Side-chain substitutions in a minibinder against an alphaproteobacterial lipoprotein

A phenylalanine on a strand of the target, a lipoprotein from Alphaproteobacteria, offered an aromatic surface in a site otherwise rich in arginines. A 67-residue helical minibinder lay against this site, mainly through its fourth helix. Every structure and binding effect described here was computed, not measured.

Target sequence: MKIVRQISVGVVAGLGLLSLAACDSGASAVKAPKGGERASAASEGSAVEASTESPRRSDPRDAPVKLIAGKPYWAANRDRTAEENAQRSFQRNGETFGAKSADDYVAKVHAFVSDPPKGSQTLKRANGDLLIYDPKDNVFAVVSREGAPRTMFKPDEGAAYWTEQKTREARRATAAKKRERDEAEG

Starting binder: QARRRRLFRRALDMDDAELDQLSDEELEAVYQVIMEIFARGEYTDDEELEMYRLRQRVTRRLRRRRQ

Folding the sequences together gives this model.
């Protein structure tokens, strides 16, 4: 479908909202309107946004993170706390693993990443994330250098998804080496 | 075009009940936007995980509806 190919759509602006890793200087996503509320500000709003003493726009990564066996419960990012991300991942992936709650899903993820089944394959990203794939049960997971899970699911493409991840990371490594050489020579 | 991109952005934050309400055409549009972004290769690691997770949820729904 030609009209579906607006390549510009994904590039022009779409990724801005996609940025779960929003730039550090950007405003954090507003979460629940529990104590701080943009809604109130919006109702007075037409006034200047309260710019600097802003409701802290607190970085979700600064929220306390409970531990499971000494590891962070889940990974936070610029947009969401660890608990919010874990809840999102549970809602999307938990049924596949028979999880009854976010805590149950998170426990299953920690069990998988801390002791992957025999035959599992791993790949470390430059940022320290560890990708883990169990081909026997078709389980893919990502965990940060600090031990905080980022996701766990069963790729519909199976091992082809894992091959795609390996290819992507190899391309990233090649591009990084080329850039280093070009900068050293230029 | 812009409408499909807005739908994709909303879909990133939809829960299962909300995704269940999307039509086949809307689900296909989200899938196509994701594939266009992947083809360009310009996305962060966090964005990749979110888009892949959404792609999988979308394709599962399309598959189920066609059985």
């Amino acid at each position: 479908m030609k009209i579906v190919r607006q390549i510009s759509v994904g590039v022009v602006a779409g990724l801005g909202l996609l940025s779960l890793a929003a730039c550090d200087s950007g405003a954090s996503a507003v979460k629940a309107p529990k104590g701080g509320e943009r809604a109130s500000a919006a109702s007075e709003g037409s006034a200047v946004e309260a710019s600097t003493e802003s409701p802290r726009r607190s970085d979700p990564r600064d929220a306390p993170v409970k531990l499971i066996a000494g590891k962070p419960y889940w990974a936070a990012n610029r947009d969401r706390t660890a608990e919010e991300n874990a809840q999102r991942s549970f809602q999307r992936n938990g049924e596949t693993f028979g999880a009854k709650s976010a805590d149950d899903y998170v426990a299953k993820v920690h069990a998988f990443v801390s002791d992957p089944p025999k035959g599992s394959q791993t790949l470390k990203r430059a940022n320290g994330d560890l990708l883990i794939y169990d081909p026997k049960d078709n389980v893919f997971a990502v965990v940060s250098r600090e031990g905080a899970p980022r996701t766990m699911f069963k790729p519909d493409e199976g091992a082809a998804y894992w091959t795609e991840q390996k290819t992507r990371e190899a391309r990233r490594a090649t591009a990084a080496k080329k850039r280093e050489r070009d900068e050293a020579e230029g | 075009q812009a409408r499909r991109r807005r739908l994709f952005r909303r879909a990133l934050d939809m829960d299962d009940a909300e995704l269940d309400q999307l039509s086949d055409e809307e689900l296909e549009a989200v899938y196509q936007v994701i594939m266009e972004i992947f083809a360009r290769g310009e996305y962060t690691d966090d964005e990749e995980l979110e888009m892949y997770r959404l792609r999988q949820r979308v394709t599962r729904r399309l598959r189920r509806r066609r059985q």

Each variant was made from the best binder so far, called the parent, and compared with it.

The first variant combined D45Y and M51R in helix 4. Binder D45 had formed salt bridges with target R125 and R172, while M51 had no lasting contact. The variant was predicted to bind more loosely and was dropped. It could not be placed reliably on the target. Losing an acid between two arginines was a plausible cause, although M51R may have contributed.

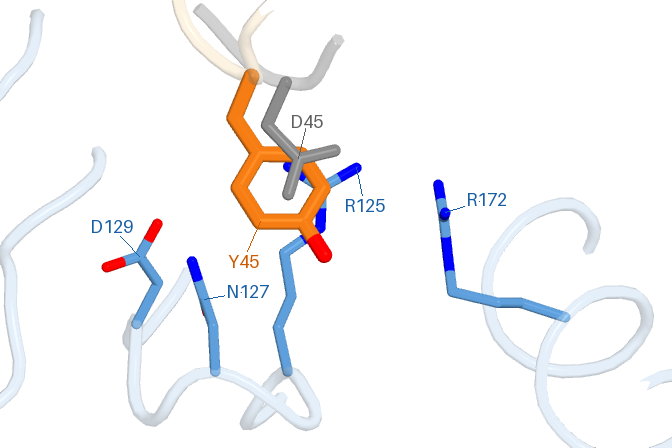
D45Y is shown near target R125, N127, D129 and R172, with the old side chain gray, the new one orange and target residues blue. In every panel, a dashed line is a polar contact in that particular model; some don't hold up in repeat predictions, and the text doesn't count them.

R55K replaced a helix 4 arginine that had formed a salt bridge with target E157. Much tighter binding was computed, and this variant became the parent. The lysine only grazed target V9 and E157, but the binder shifted, bringing its L49 against target F140 and its R53 against target F153. The benefit probably came from this repositioning more than from the lysine's own contacts.

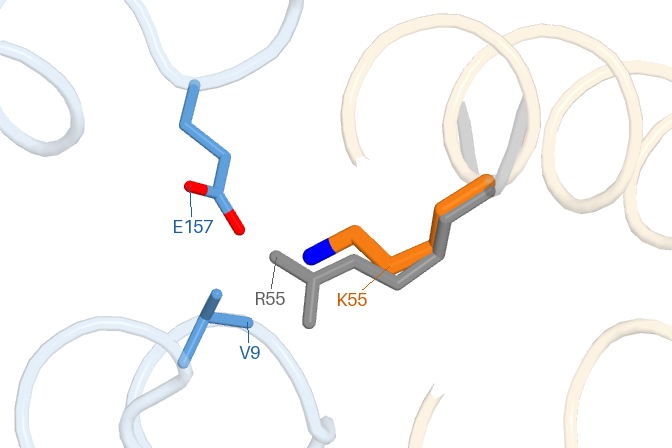
R55K is shown with target V9 and E157, the old binder overlaid on the new pose.

E47Q and E48Q neutralized two acids in helix 4. Binder E47 had no regular partner, whereas E48 lay against target R168 in a salt bridge. The result was a predicted regression from the parent. Q47 hydrogen-bonded to the backbone of target L17 and Q48 to target Q165, but the salt bridge was gone, and binder L49 left target F140. The neutral hydrogen bonds apparently did not repay these losses.

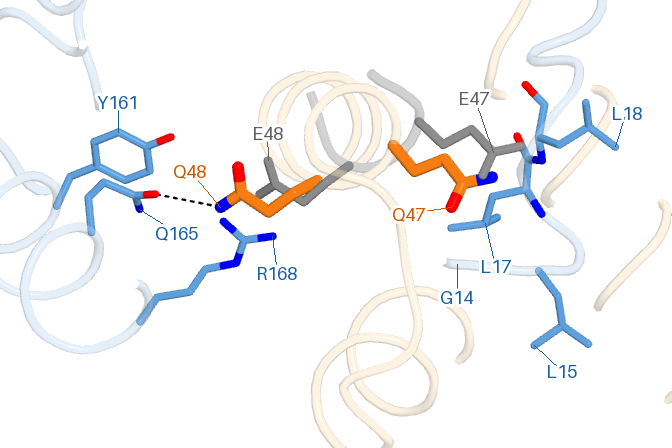
E47Q and E48Q are shown with target L17, Y161, Q165 and R168.

Y31I changed a helix 3 tyrosine with no persistent target contact. The variant was predicted to bind far more loosely. The isoleucine found no partner either, though the binder moved, so direct contacts did not explain the result.

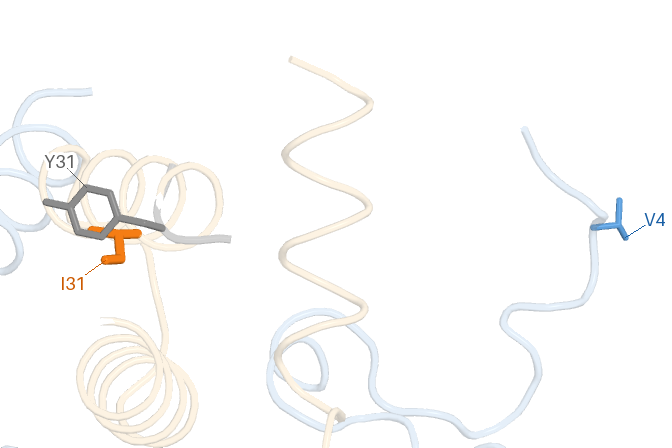
Y31I is shown with target V4.

E47D and Q56I were made together in helix 4. Binder E47 had no steady partner, but Q56 rested on target P155 and D156 and hydrogen-bonded to the backbone of K154 and D156. Much weaker binding was computed, with no dependable pose. Isoleucine's side chain cannot form those hydrogen bonds, but this pair did not show which substitution was responsible.

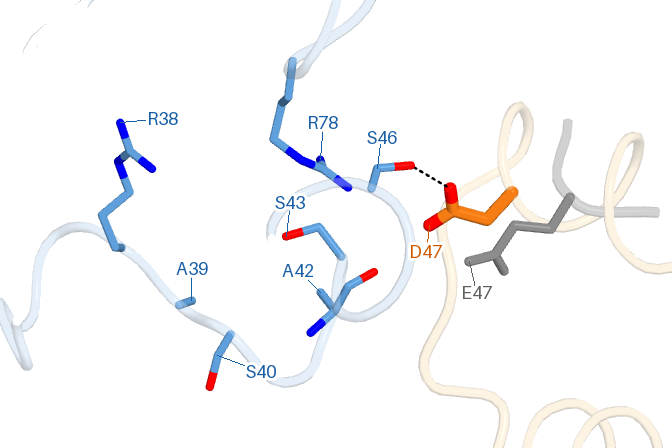
E47D is shown with target R38, S40, S43 and R78.

Q56R put a longer, charged side chain in place of that same glutamine on the target's K154 to D156 loop. This was a large predicted step back from the parent. No reliable placement emerged. Arginine may have fitted the loop poorly, or added too much positive charge beside binder R53 and R57.

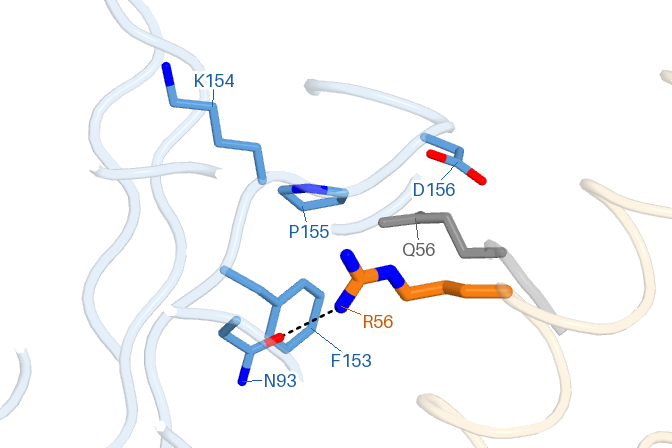
Q56R is shown with target N93, F153, K154, P155 and D156.

E47D alone shortened the unpartnered helix 4 glutamate by one carbon. The variant was predicted to bind much more loosely. The aspartate made no lasting contact, and the binder took a different pose. Contacts offered no explanation, though aspartate's lower helix propensity might have mattered. E47D could thus have accounted for the earlier loss alongside Q56I.

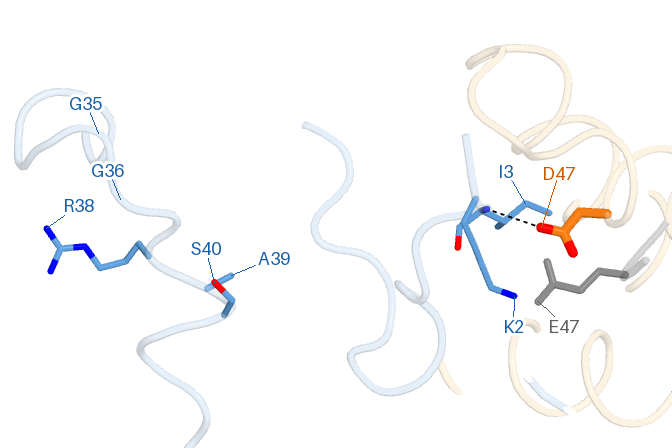
E47D is shown with target K2, I3, R38, A39 and S40.

Y43R and L49V altered a loop tyrosine that brushed target R168 and a helix 4 leucine seated on target F140, V142 and T151. The computation gave far weaker binding and no trustworthy pose. Valine may have been too short to reach the target's strands, and the new arginine may have been repelled by target R168, but the effects were not separated.

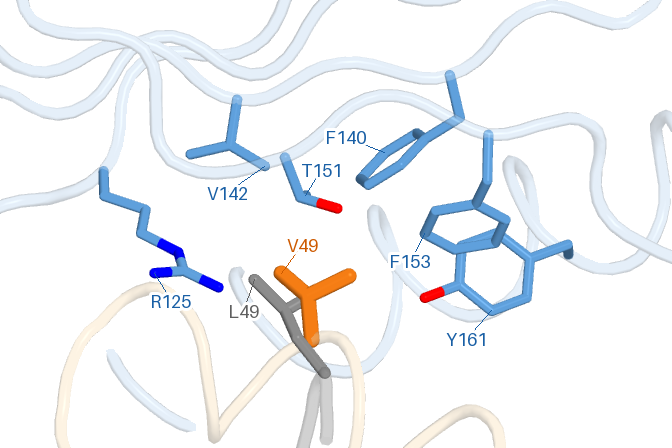
L49V is shown with target F140, V142, T151 and F153.

Y31R in helix 3 was paired with R53Q in helix 4. Binder Y31 had no stable contact, while R53 leaned on target F153 and hydrogen-bonded to target N93 and the backbone of R92. The pair was a predicted improvement and was carried forward with R55K as the new parent. R31 made no steady contact, and Q53 kept target N93 and F153. In the shifted pose, binder Y43 settled against target R168, and binder E50 formed a salt bridge with target R92. Removing a positive charge near that arginine plausibly helped, but neither substitution was tested alone.

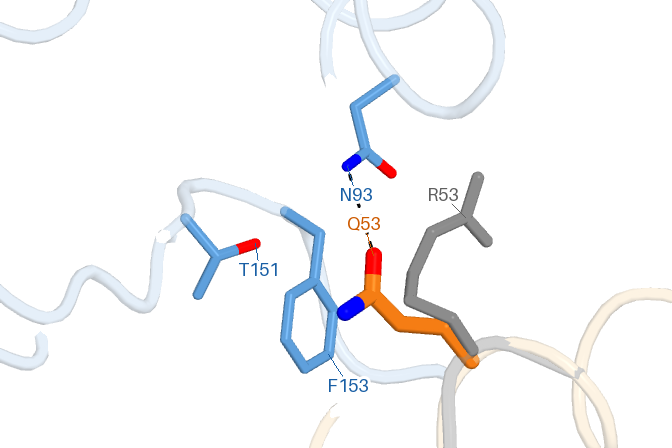
R53Q is shown with target N93, T151 and F153, the old binder overlaid on the new pose.

Q56R was then made in this parent, where the glutamine lay on target P155 and D156 and bonded to the D156 backbone. The variant was predicted to bind more loosely. R56 formed a salt bridge with target D156 and hydrogen bonds to target N93 and the K154 backbone. However, binder E50 lost target R92, and binder Y52 lost target P155 and its bond to the E157 backbone. The local gains seemed to come at the expense of the wider fit.

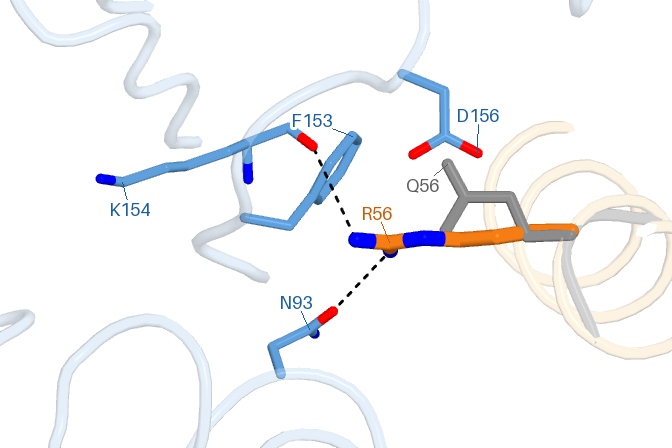
Q56R is shown with target N93, F153, K154 and D156, the old binder overlaid on the new pose.

D45E and Y52F were two conservative substitutions in helix 4. Binder D45 had paired with target R125, R168 and R172. Binder Y52 had nestled among target F153, P155, E157 and Y161, hydrogen-bonding to the side chain and backbone of E157. Much weaker binding was computed. E45 still touched target R125 and R172 but formed no salt bridges, and F52 kept most of the packing but neither hydrogen bond. The acid's length, the tyrosine's hydroxyl or both probably mattered.

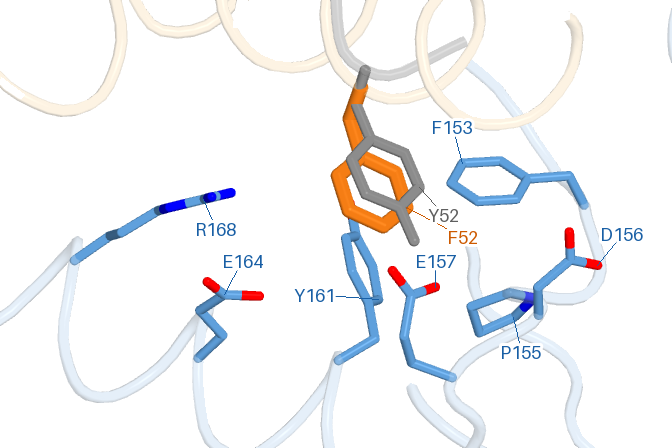
Y52F is shown with target F153, P155, E157 and Y161.

Y43D and T44W changed the loop before helix 4, where binder Y43 rested on target R168 and T44 only skimmed it. The prediction was a large regression from the parent. D43 paired with target R172, and the backbone of W44 bonded to target R125, but binder D45 lost its salt bridges with target R125 and R168. The altered loop appeared to pull D45 out of its place among the arginines.

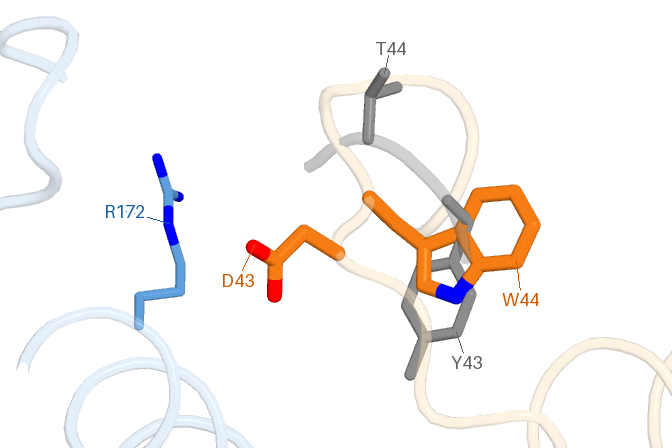
Y43D and T44W are shown with target R172, the old binder overlaid on the new pose.

M35E was combined with Q56R. Binder M35, in helix 3, had no persistent contact, and Q56 held target P155 and D156. The variant was expected to bind more loosely. E35 found no partner, while R56 reached target N93, F153, D156 and the K154 backbone. Binder Q53 lost target F153, and binder L12 and Y52 each lost a hydrogen bond, to target R92 and the E157 backbone respectively. The resemblance to Q56R alone suggested that the arginine drove the loss.

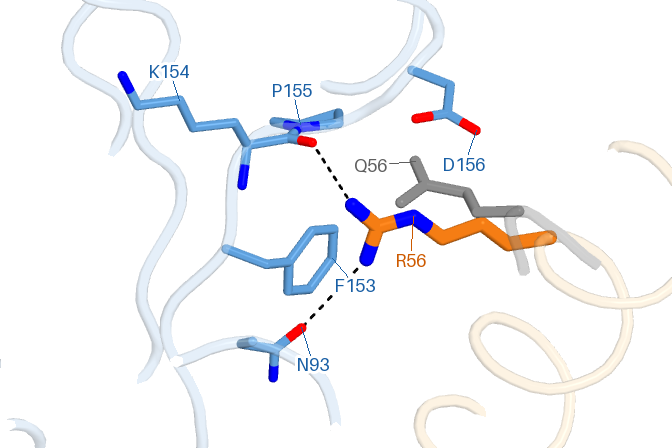
Q56R is shown among target N93, F153, K154, P155 and D156.

Q56Y placed an aromatic ring where the glutamine had met target P155 and the D156 backbone. Far weaker binding was computed. The tyrosine lay against target D156 and hydrogen-bonded to target T96 instead of the loop backbone. Binder R60 lost its salt bridge with target D156, and binder Y52 again lost its bond to the target's E157 backbone. Like arginine, tyrosine was probably too large to preserve the fit along this loop.

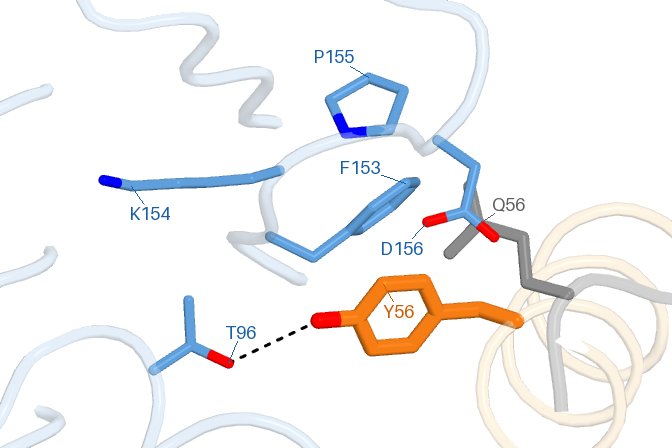
Q56Y is shown with target T96, F153, K154, P155 and D156.

L49D put an acid in place of the helix 4 leucine that covered target V142 and T151. It was a large predicted setback against the parent. D49 formed a salt bridge with target R125, but the leucine's packing disappeared, binder E48 lost its hydrogen bond to target Y161, and binder E50 lost target R92. Despite the nearby arginine, this spot appeared to need nonpolar bulk.

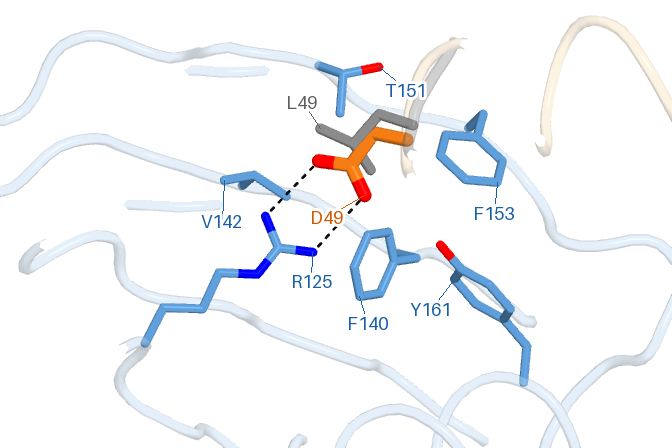
L49D is shown with target R125, F140, V142 and T151.

The best design overall carried Y31R, R53Q and R55K. It had a confidently modelled interface and was predicted to bind far more tightly than the starting binder.

Final binder: QARRRRLFRRALDMDDAELDQLSDEELEAVRQVIMEIFARGEYTDDEELEMYQLKQRVTRRLRRRRQ

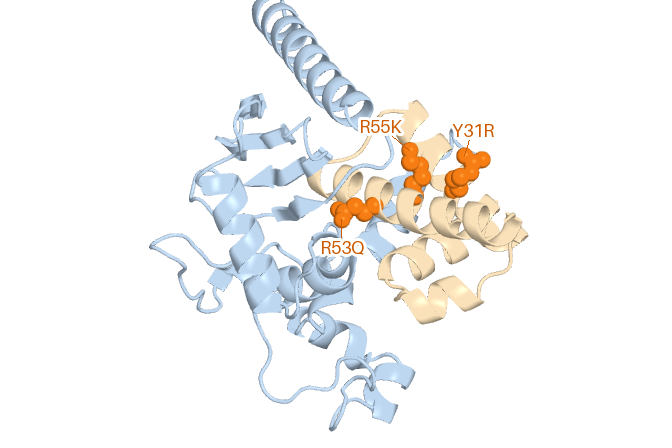
The final complex is shown with the target pale blue, the binder pale orange and the side chains of Y31R, R53Q and R55K as orange spheres.

Against this target, the predictions favored a fourth helix that met the arginines with acids: binder D45 among target R125, R168 and R172, E48 at target R168, and E50 at target R88 and R92, supported from helix 1 by D13 at target R80 and R88. They favored a leucine at binder position 49 on the target's strands, and a tyrosine at 52 with its ring against target F153 and Y161 and its hydroxyl at target E157. Farther along the binder, they preferred lysine to arginine at 55 and glutamine at 56, with glutamine at 53 favored in company with R31.

The predictions disfavored larger side chains at binder position 56, an acid at 49, and new contacts gained by displacing existing ones. They also disfavored isoleucine at 31 and aspartate at 47, so even positions without a steady target contact could not be changed freely.